Antibody Fv variants against carboxymuconolactone decarboxylase

An aspartate in a loop between helices marks the site on carboxymuconolactone decarboxylase that this antibody Fv faced. Around it lay a second short loop and helical surfaces carrying both acidic and basic side chains.

Target sequence: MDAKVDAYKEGMAQMGNELPRVTEAYHAFTGECFADGALNAKQKQLIALGIGLFANNEICTLYHVEEAISSGASDQEIMETAAVAAALGGGHAMSQGVTRLRQALHGKKQIQ

Starting Fv: VH: QVQLQESGPGLVKPSETLSLTCTVSGFSISDDNWHWVRQAPGKGLEWLGVIFSDGRTHYNTPFTSRLTISVDTSKNQFSLKLSSVTAADTAVYYCARIRFYAFAHWGQGTLVTVSS VL: EIVLTQSPDFQSVTPKEKVTITCRASQSIIYKLHWYQQKPDQSPKLLIKHAHTLASGIPSRFSGSGSGTDFTLTINSLEAEDAATYYCQQRRTGLITFGQGTKLEIK

In silico complex, binder last:
């Protein structure tokens, strides 16, 4: 589907030839992480999509949106996941700013 | 424990509509996705389609014009309708559920014969 | 569409032997391949998920290997009850395909 995701898949196949036990252990681990449990597969794939978006990892983003669609995610659920990631992006800067900025102003005795 | 059971007529005439129902027990049908798979006598497994928990459907390409999958949440059942059947549609029909990305739960299967 | 091609179509096997069945995907599916066993007049039964992980209750004589496009199911010491048809299966972009099947019979 996407040339970048296909290149990743080809690279993982090559890694499987070079380091088969590492690749098998890695996929066993990730398989358990994404297994249906209290959160179903769709929900877990949407979480991974949000993390990929926040981390600015294009391959992770494109890979996990495909997995989310396969697990039954709607377009609306996918876009709401993007909105959550965007909120965290904003909150990342804001939360550090208001705490570190307040500390800096406290050192000048302007906040006290 | 999740159990799936197919039901419906075992004989359908050519050009008519094949109709089957899968009754789900041990799990709420509205909380997951549900699949139909068939197997012609002596042949391999063929995926027909899925109905997602939100009611959207996705059908295997050869069946997009003939297949309808629907759900009845009040009866905890989902159904298959395949229109304009021919002898090629003679098969054992399975309802199935994916868990951990694989088909972990299958019904017993029901044979439907298309014969005049 | 991703085509799964199994090999062989049919194999006559002797108890206690090691048996291998292969599945080749037309494109890389990384590790997202699953194996099923189907005995006559029964529903398919999940053996291995994600190429390597045994499903619950499956005997340890079964194992899976491979990644990318080439996958193998191995039965390390065949038992008589292992006579069945075996299918590989994948899902990509919501579309599901099965291999054509490999039938094992006891000599």
């Amino acid at each position: 589907m996407d040339a970048k995701v296909d290149a990743y898949k080809e690279g993982m196949a090559q890694m499987g030839n070079e380091l088969p036990r590492v690749t098998e252990a890695y996929h066993a681990f990730t398989g358990e992480c994404f297994a249906d449990g209290a959160l179903n597969a769709k929900q877990k794939q949407l979480i991974a999509l949000g993390i990929g978006l926040f981390a600015n990892n294009e391959i992770c983003t494109l890979y996990h949106v495909e997995e989310a669609i396969s697990s039954g995610a709607s377009d609306q659920e996918i876009m709401e996941t993007a909105a959550v990631a965007a909120a965290l992006g904003g909150g990342h800067a804001m939360s550090q700013g208001v705490t570190r900025l307040r500390q800096a102003l406290h050192g000048k005795k302007q906040i006290q | 424990q999740v159990q799936l059971q197919e039901s419906g007529p075992g004989l359908v005439k050519p050009s008519e509509t094949l109709s089957l129902t899968c009754t789900v027990s041990g799990f709420s049908i509205s909380d997951d996705n549900w699949h139909w798979v068939r197997q012609a006598p002596g042949k391999g497994l063929e995926w027909l389609g899925v109905i997602f928990s939100d009611g959207r459907t996705h059908y295997n390409t050869p069946f997009t014009s003939r297949l309808t999958i629907s759900v009845d949440t009040s009866k905890n059942q989902f159904s298959l309708k395949l229109s304009s059947v021919t002898a090629a549609d003679t098969a054992v029909y399975y309802c199935a559920r994916i868990r951990f990305y694989a088909f972990a739960h299958w019904g017993q299967g029901t044979l439907v014969t298309v014969s005049s | 569409e991703i085509v799964l091609t199994q090999s062989p179509d049919f194999q006559s096997v002797t108890p206690k032997e090691k048996v291998t069945i292969t599945c080749r995907a037309s494109q890389s599916i990384i590790y997202k391949l699953h194996w099923y066993q189907q005995k006559p007049d029964q529903s398919p039964k999940l053996l291995i998920k994600h190429a390597h992980t045994l499903a619950s209750g499956i005997p340890s004589r079964f194992s899976g290997s491979g990644s990318g496009t080439d996958f193998t199911l191995t039965i390390n010491s065949l038992e008589a009850e292992d006579a069945a048809t075996y299918y590989c299966q994948q899902r990509r972009t919501g579309l599901i395909t099965f291999g054509q099947g490999t039938k094992l019979e006891i000599k």

Every structure and effect was judged by computational prediction, with nothing measured in a lab. The prefixes H: and L: mark the antibody's heavy and light chains, and unprefixed residues, such as that aspartate, Asp36, belong to the target. Numbering is sequential along each chain. Each round edited the template, meaning the best design up to then.

Round 1 combined H:Tyr101→Gln with L:Ser28→Tyr, and the variant was predicted to bind far worse than the starting template. H:Tyr101 had rested against Phe34 and Ala41 and hydrogen-bonded to Gln45 and the Phe34 backbone, while L:Ser28 had bonded to the Lys9 backbone. Losing the ring or crowding the serine's spot could have been responsible, but no reliable model of the complex emerged.

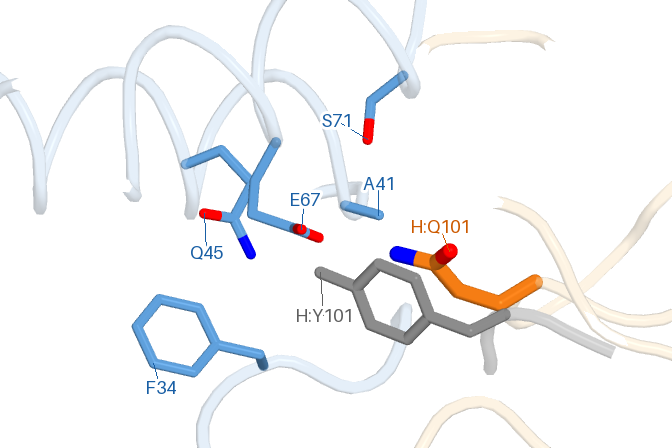
H:Tyr101→Gln near Phe34, Ala41 and Gln45, with the old side chain gray, the new one orange and target residues blue. In every panel, a dashed line is a polar contact in that particular model; some don't hold up in repeat predictions, and the text doesn't count them.

In round 2, H:Asp31→Gln and H:Arg99→Lys were expected to reduce affinity. H:Asp31 had only grazed Asn40, whereas H:Arg99 had formed a salt bridge with Asp36. Lysine keeps the charge, and the variant could not be placed with confidence, so the cause stayed unclear.

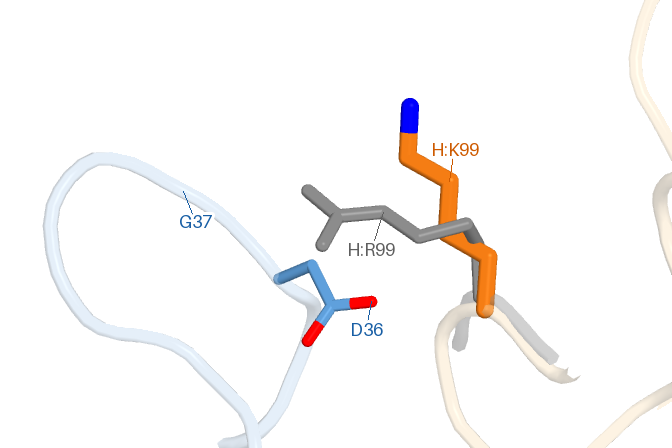
H:Arg99→Lys beside Asp36 and Gly37.

Round 3 introduced H:Asn33→Asp and H:Phe100→Leu, and predicted binding was much worse. H:Asn33 had hydrogen-bonded to the Ser71 backbone, and H:Phe100 had lain across Gly31, Glu32 and Ala35. Aspartate lacks asparagine's side-chain hydrogen-bond donor, a possible cause, though there was no dependable pose to check.

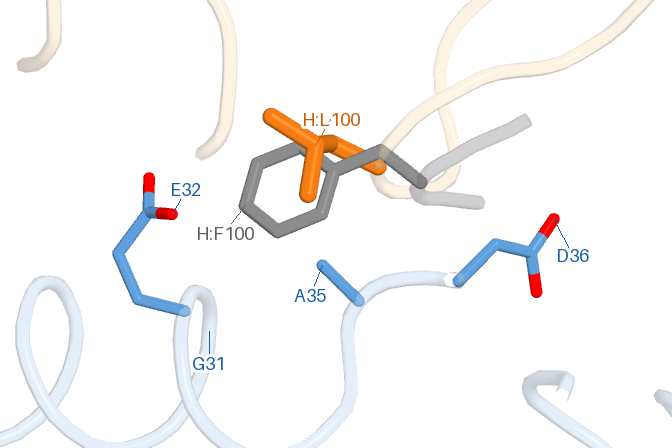
H:Phe100→Leu with Gly31, Glu32, Ala35 and Asp36.

Round 4 made H:Phe100→Asn alone, and this design was predicted to bind better. The ring's packing disappeared, but the residue's main-chain bond to Asp36 remained, and the new amide also bonded to the Asp36 backbone. That polar fit apparently outweighed the loss of some light-chain contacts, including a salt bridge from L:Arg92 to Glu66. The variant became the template.

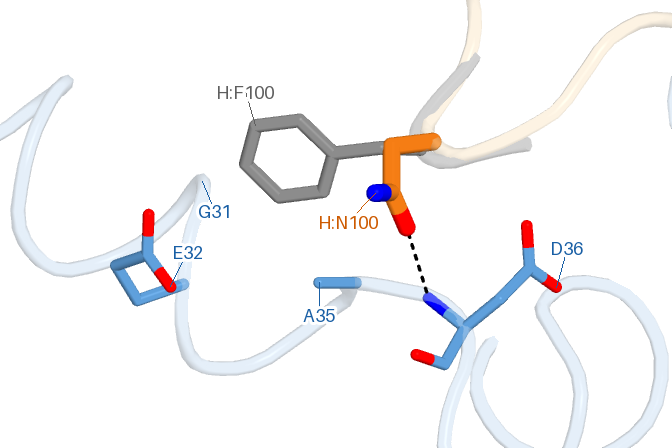
H:Phe100→Asn with Gly31, Glu32, Ala35 and Asp36.

L:Ile30→Leu, in round 5, left expected affinity about the same. Leucine kept isoleucine's packing against Tyr8, Lys9 and Met12 and also reached Tyr63, suggesting that the patch accepted either aliphatic shape. The template retained isoleucine.

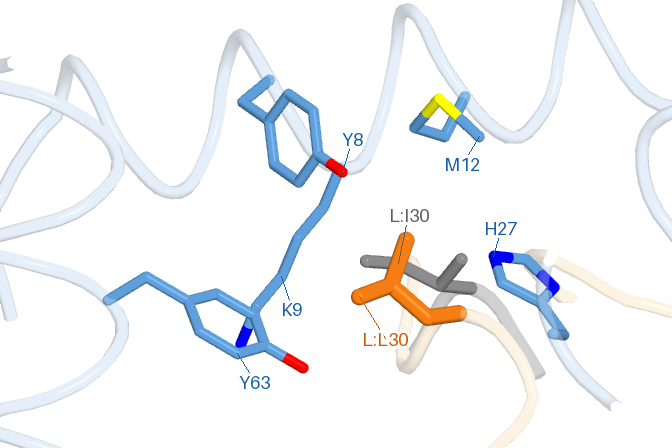
L:Ile30→Leu among Tyr8, Lys9, Met12, His27 and Tyr63.

The round 6 variant, with H:Ser53→Arg and H:Arg56→Leu, was predicted to bind far worse. H:Arg56 had lain against Ser74 and hydrogen-bonded to the backbone of Gly72 and Ala73, which a leucine side chain cannot do. H:Ser53 had sat just within reach of Lys42, which might repel an arginine. The modelled complex was too uncertain to separate these explanations.

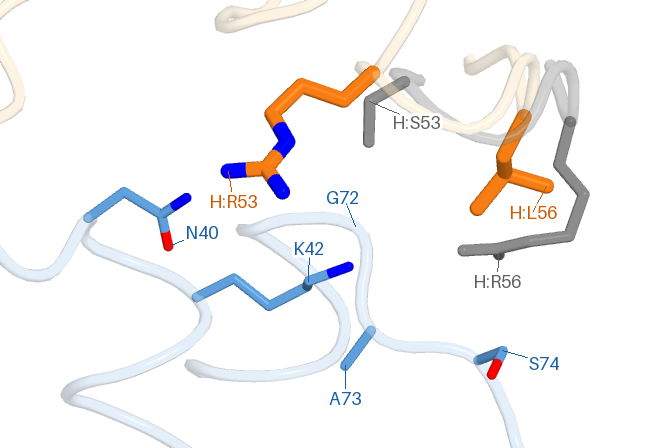
H:Arg56→Leu and H:Ser53→Arg near Lys42, Gly72, Ala73 and Ser74.

Round 7 paired H:Asn33→Gln with L:Gly94→Leu and was expected to reduce affinity sharply. The template's asparagine had bonded to the Ser71 backbone, and its glycine had bonded through the main chain to Ser70. Both edits enlarged residues facing the same short stretch of target. The longer amide may have fitted poorly, but no trustworthy pose was obtained.

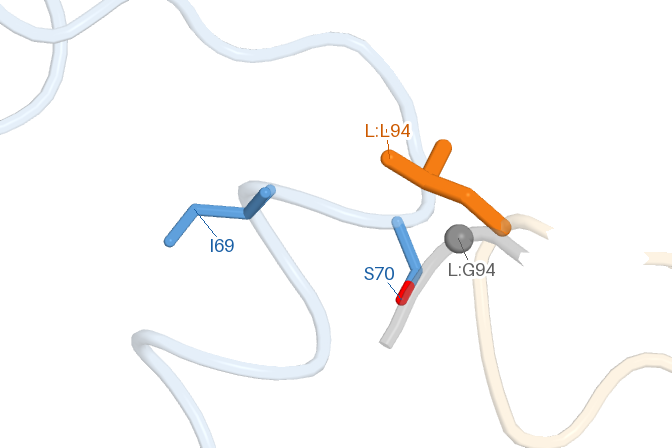
L:Gly94→Leu beside Ile69 and Ser70.

With L:Ser28→Asp and L:Arg91→Thr, round 8 gave a design predicted to bind much worse. L:Ser28 had touched Lys9 and Glu10, and L:Arg91 had leaned on Ser70 and bonded to its backbone. An acid near Glu10 could have been unfavorable, and threonine was probably too short to replace arginine. The new contacts could not be modelled reliably.

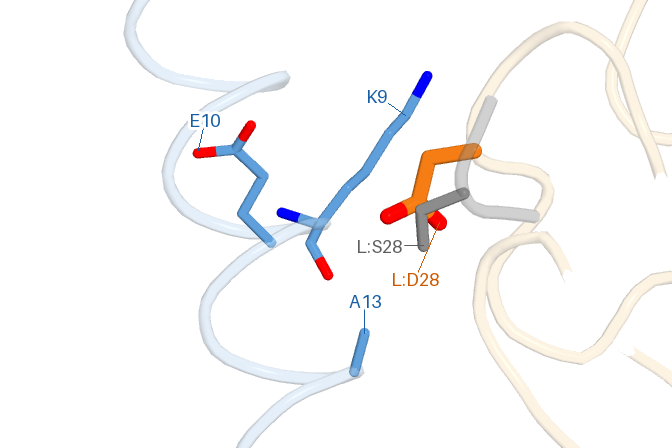
L:Ser28→Asp near Lys9, Glu10 and Ala13.

Round 9 brought L:Arg92→Asp and L:Ile96→Tyr, which together were expected to enhance affinity. L:Arg92 had paired with Asp6 but sat close to the positive Lys9, and aspartate turned that repulsion into a salt bridge. L:Tyr96 only brushed Ser70. Elsewhere, L:Arg91 gained a salt bridge with Glu67 and L:Ile30 met His27. The charge reversal seemed the likelier contributor, although neither edit was tested alone. Both entered the template.

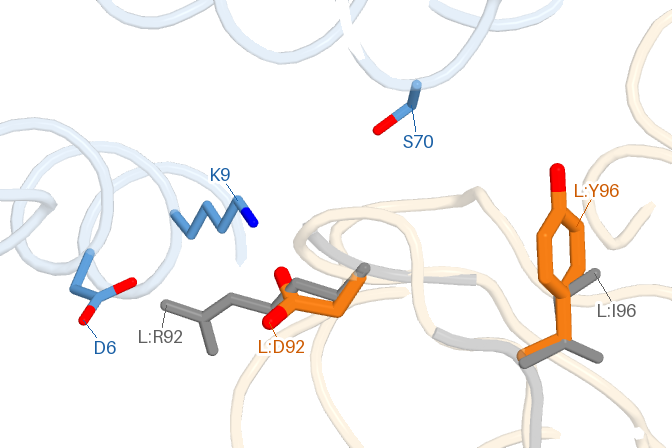
L:Arg92→Asp and L:Ile96→Tyr with Asp6, Lys9 and Ser70.

In round 10, the design carrying H:Phe52→Thr and L:Arg91→Asp was predicted to bind worse. The phenylalanine had covered Ser71 and Gly72, while threonine scarcely reached Gly72. L:Asp91 lost the arginine's contacts with Glu67 and Ser70, and L:Asp92 now lay near the like charge of Glu67. Poorer packing and poorer charge balance could both have contributed.

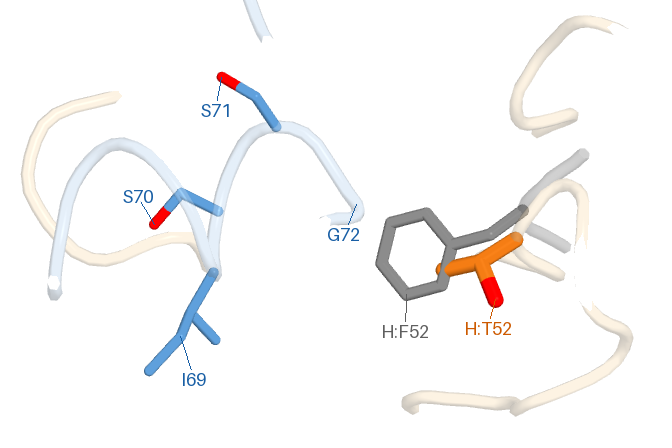
H:Phe52→Thr near Ile69, Ser70, Ser71 and Gly72.

Round 11 tried H:Asn100→Arg with L:Arg91→Ser, and expected affinity fell steeply. H:Arg100 found a salt bridge with Glu32 but gave up the side-chain bond to the Asp36 backbone. L:Ser91 made no lasting contact, and Glu67 again ended up near L:Asp92. The new ion pair apparently could not offset these losses.

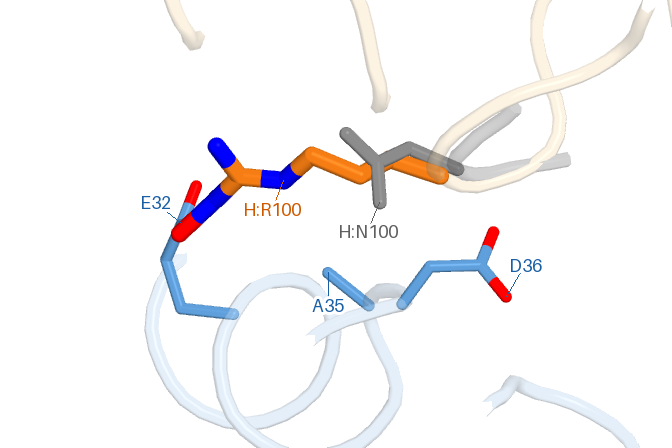
H:Asn100→Arg with Glu32, Ala35 and Asp36.

L:Tyr31→Ala and L:Arg91→Tyr, in round 12, were expected to reduce affinity. Alanine still touched His27, as the tyrosine had, but L:Tyr91 held neither Glu67 nor Ser70. Although L:Lys49 gained a salt bridge with Glu32, L:Asp92 once more approached Glu67. This recurring pattern suggested that L:Arg91 helped balance the two acids.

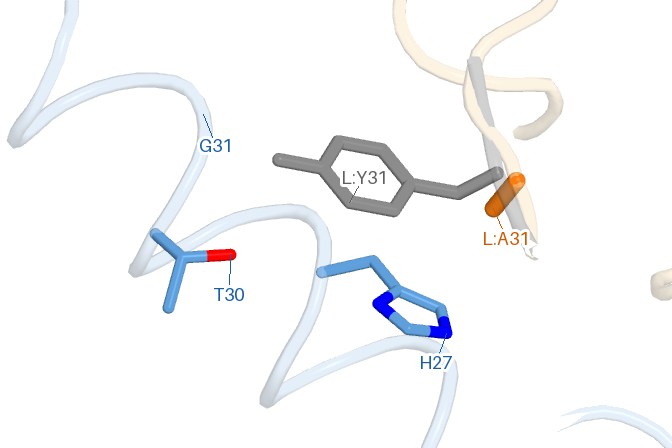
L:Tyr31→Ala beside His27, Thr30 and Gly31.

Round 13 combined H:Ser53→Asp with L:Gly94→Leu, and the result was predicted to bind better. Where serine had made no stable contact, H:Asp53 formed a salt bridge with Lys42. L:Leu94 lost glycine's main-chain bond to Ser70 and only skimmed that residue, so the salt bridge was the more plausible, though unproven, source of the gain. Both edits were carried forward. Leucine's acceptance here also pointed toward H:Asn33→Gln as the problem in round 7.

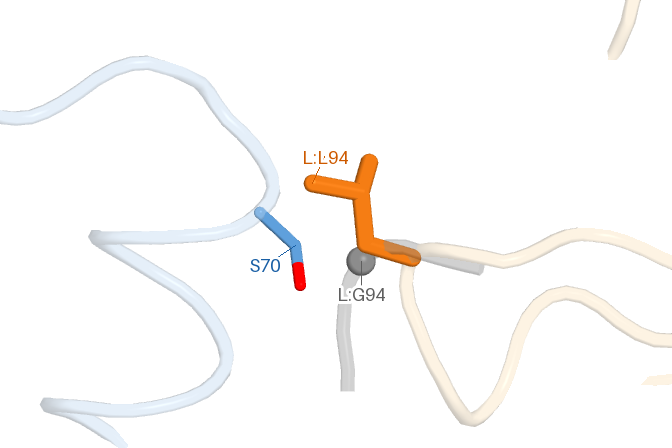
L:Gly94→Leu next to Ser70.

Round 14 made H:Asn33→Leu and L:Ile30→Arg, giving far worse predicted binding. H:Leu33 exchanged the bond to the Ser71 backbone for glancing contacts. L:Arg30 lost His27 but still packed against Lys9, Met12 and Tyr63, adding Tyr8 and a hydrogen bond to Tyr63. The heavy-chain loss was the more evident defect, although extra positive charge near Lys9 might also have hurt.

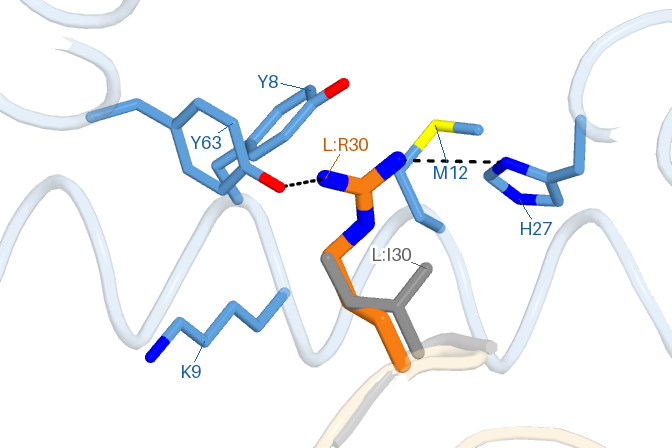
L:Ile30→Arg among Tyr8, Lys9, Met12, His27 and Tyr63.

In round 15, H:Arg99→Ala and L:Ser28→Gly were expected to reduce affinity. Alanine hardly reached Asp36, against which arginine had packed. Glycine made a main-chain bond to Glu10 but lacked serine's packing and its bond to the Lys9 backbone. Either truncation could have loosened the fit.

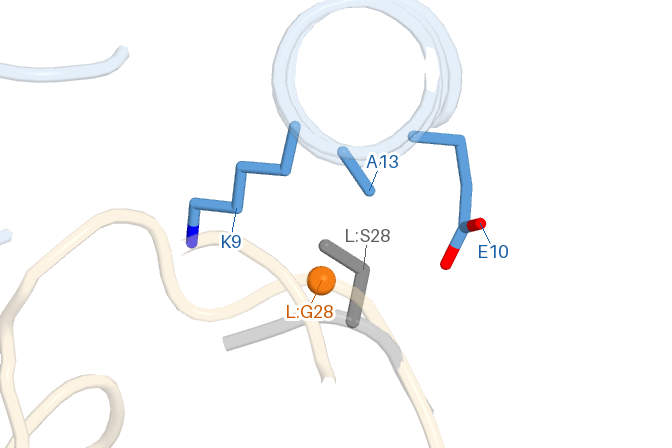
L:Ser28→Gly near Lys9, Glu10 and Ala13.

Round 16 tested L:Lys32→Phe by itself, and the variant was predicted to bind worse. Phenylalanine preserved packing against Tyr63 and removed a repulsion from Lys9, but sacrificed the hydrogen bond to Tyr63 and the salt bridge with Glu67. Those polar contacts appeared to be worth more than the repulsion cost.

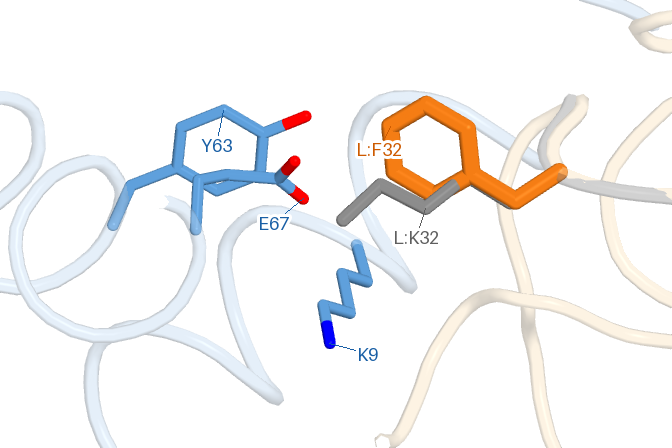
L:Lys32→Phe with Lys9, Tyr63 and Glu67.

H:Arg56→Thr and L:Ser28→Glu, in round 17, were expected to reduce affinity greatly. Threonine fell short of Gly72 and Ser74, both of which arginine had held. Glutamate lost serine's contacts with Lys9 and rested only against Glu10, another acid. Each chain thus gave up a bond to the target's backbone, which may explain the size of the drop.

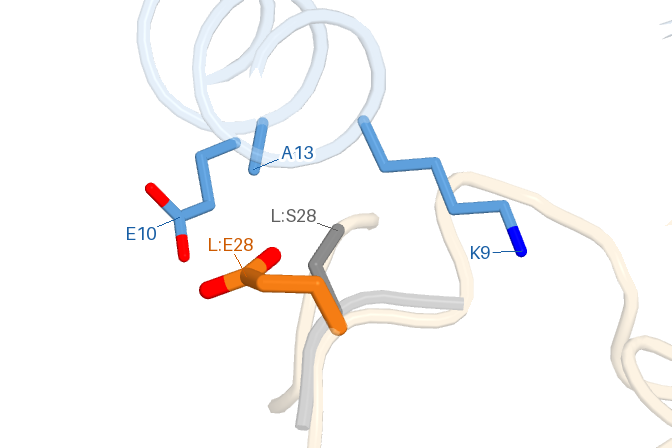
L:Ser28→Glu near Lys9, Glu10 and Ala13.

Round 18 paired H:Arg99→Tyr with L:Tyr96→Arg, and predicted binding was essentially unchanged. Tyrosine packed against Asp36 as arginine had, and L:Arg96 stayed at the fringe of Ser70. In this template, bulk at H:99 seemed to matter more than charge. Neither edit was kept.

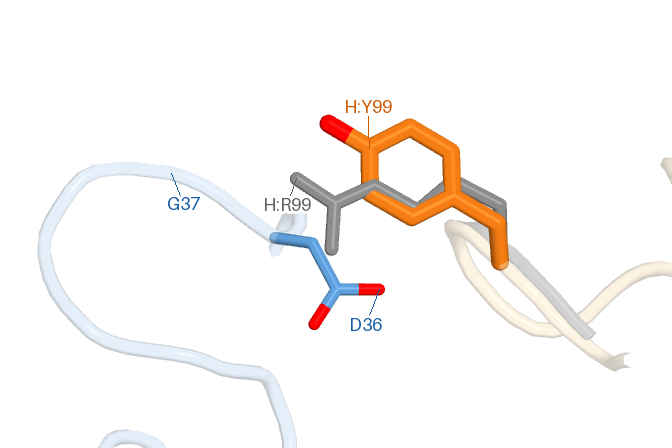
H:Arg99→Tyr beside Asp36 and Gly37.

The best design overall came from round 13 and carried H:Ser53→Asp, H:Phe100→Asn, L:Arg92→Asp, L:Gly94→Leu and L:Ile96→Tyr. It was predicted to bind far better than the starting Fv, with moderate confidence in its modelled interface.

Final Fv: VH: QVQLQESGPGLVKPSETLSLTCTVSGFSISDDNWHWVRQAPGKGLEWLGVIFDDGRTHYNTPFTSRLTISVDTSKNQFSLKLSSVTAADTAVYYCARIRNYAFAHWGQGTLVTVSS VL: EIVLTQSPDFQSVTPKEKVTITCRASQSIIYKLHWYQQKPDQSPKLLIKHAHTLASGIPSRFSGSGSGTDFTLTINSLEAEDAATYYCQQRDTLLYTFGQGTKLEIK

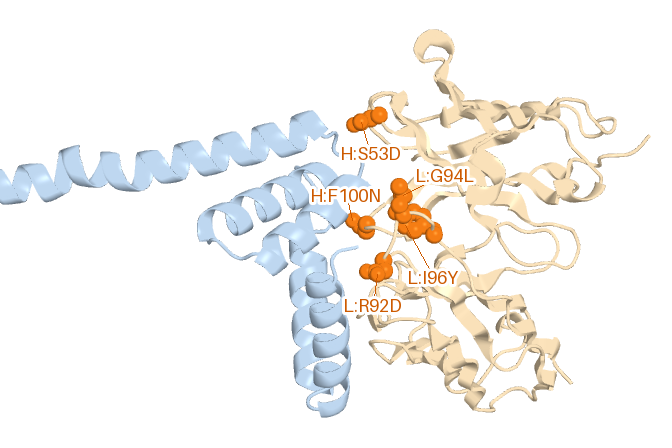
The whole final complex, with the target pale blue, the binder pale orange and side chains that differ from the start as orange spheres.

Overall, the predictions favored polar side chains that reached the target's exposed backbone. The clearest case was asparagine at H:100, facing Asp36. H:Asn33 at Ser71, H:Arg56 at Gly72, H:Tyr101 at Phe34 and L:Ser28 at Lys9 fitted the same pattern, although they were only edited in pairs. The predictions also favored matching charge locally, with aspartates at H:53 and L:92 opposite Lys42 and Lys9, and with L:Lys32 and L:Arg91 opposite Glu67.

For packing, the favored designs kept aromatic rings at H:52 and H:101, while isoleucine or leucine served at L:30 and a large side chain at H:99. The changes to avoid, on these predictions, were removing the positive partners of Glu67, placing basic residues beside Lys42 or Lys9 without compensating contacts, and replacing the backbone-binding side chains, even with close chemical relatives.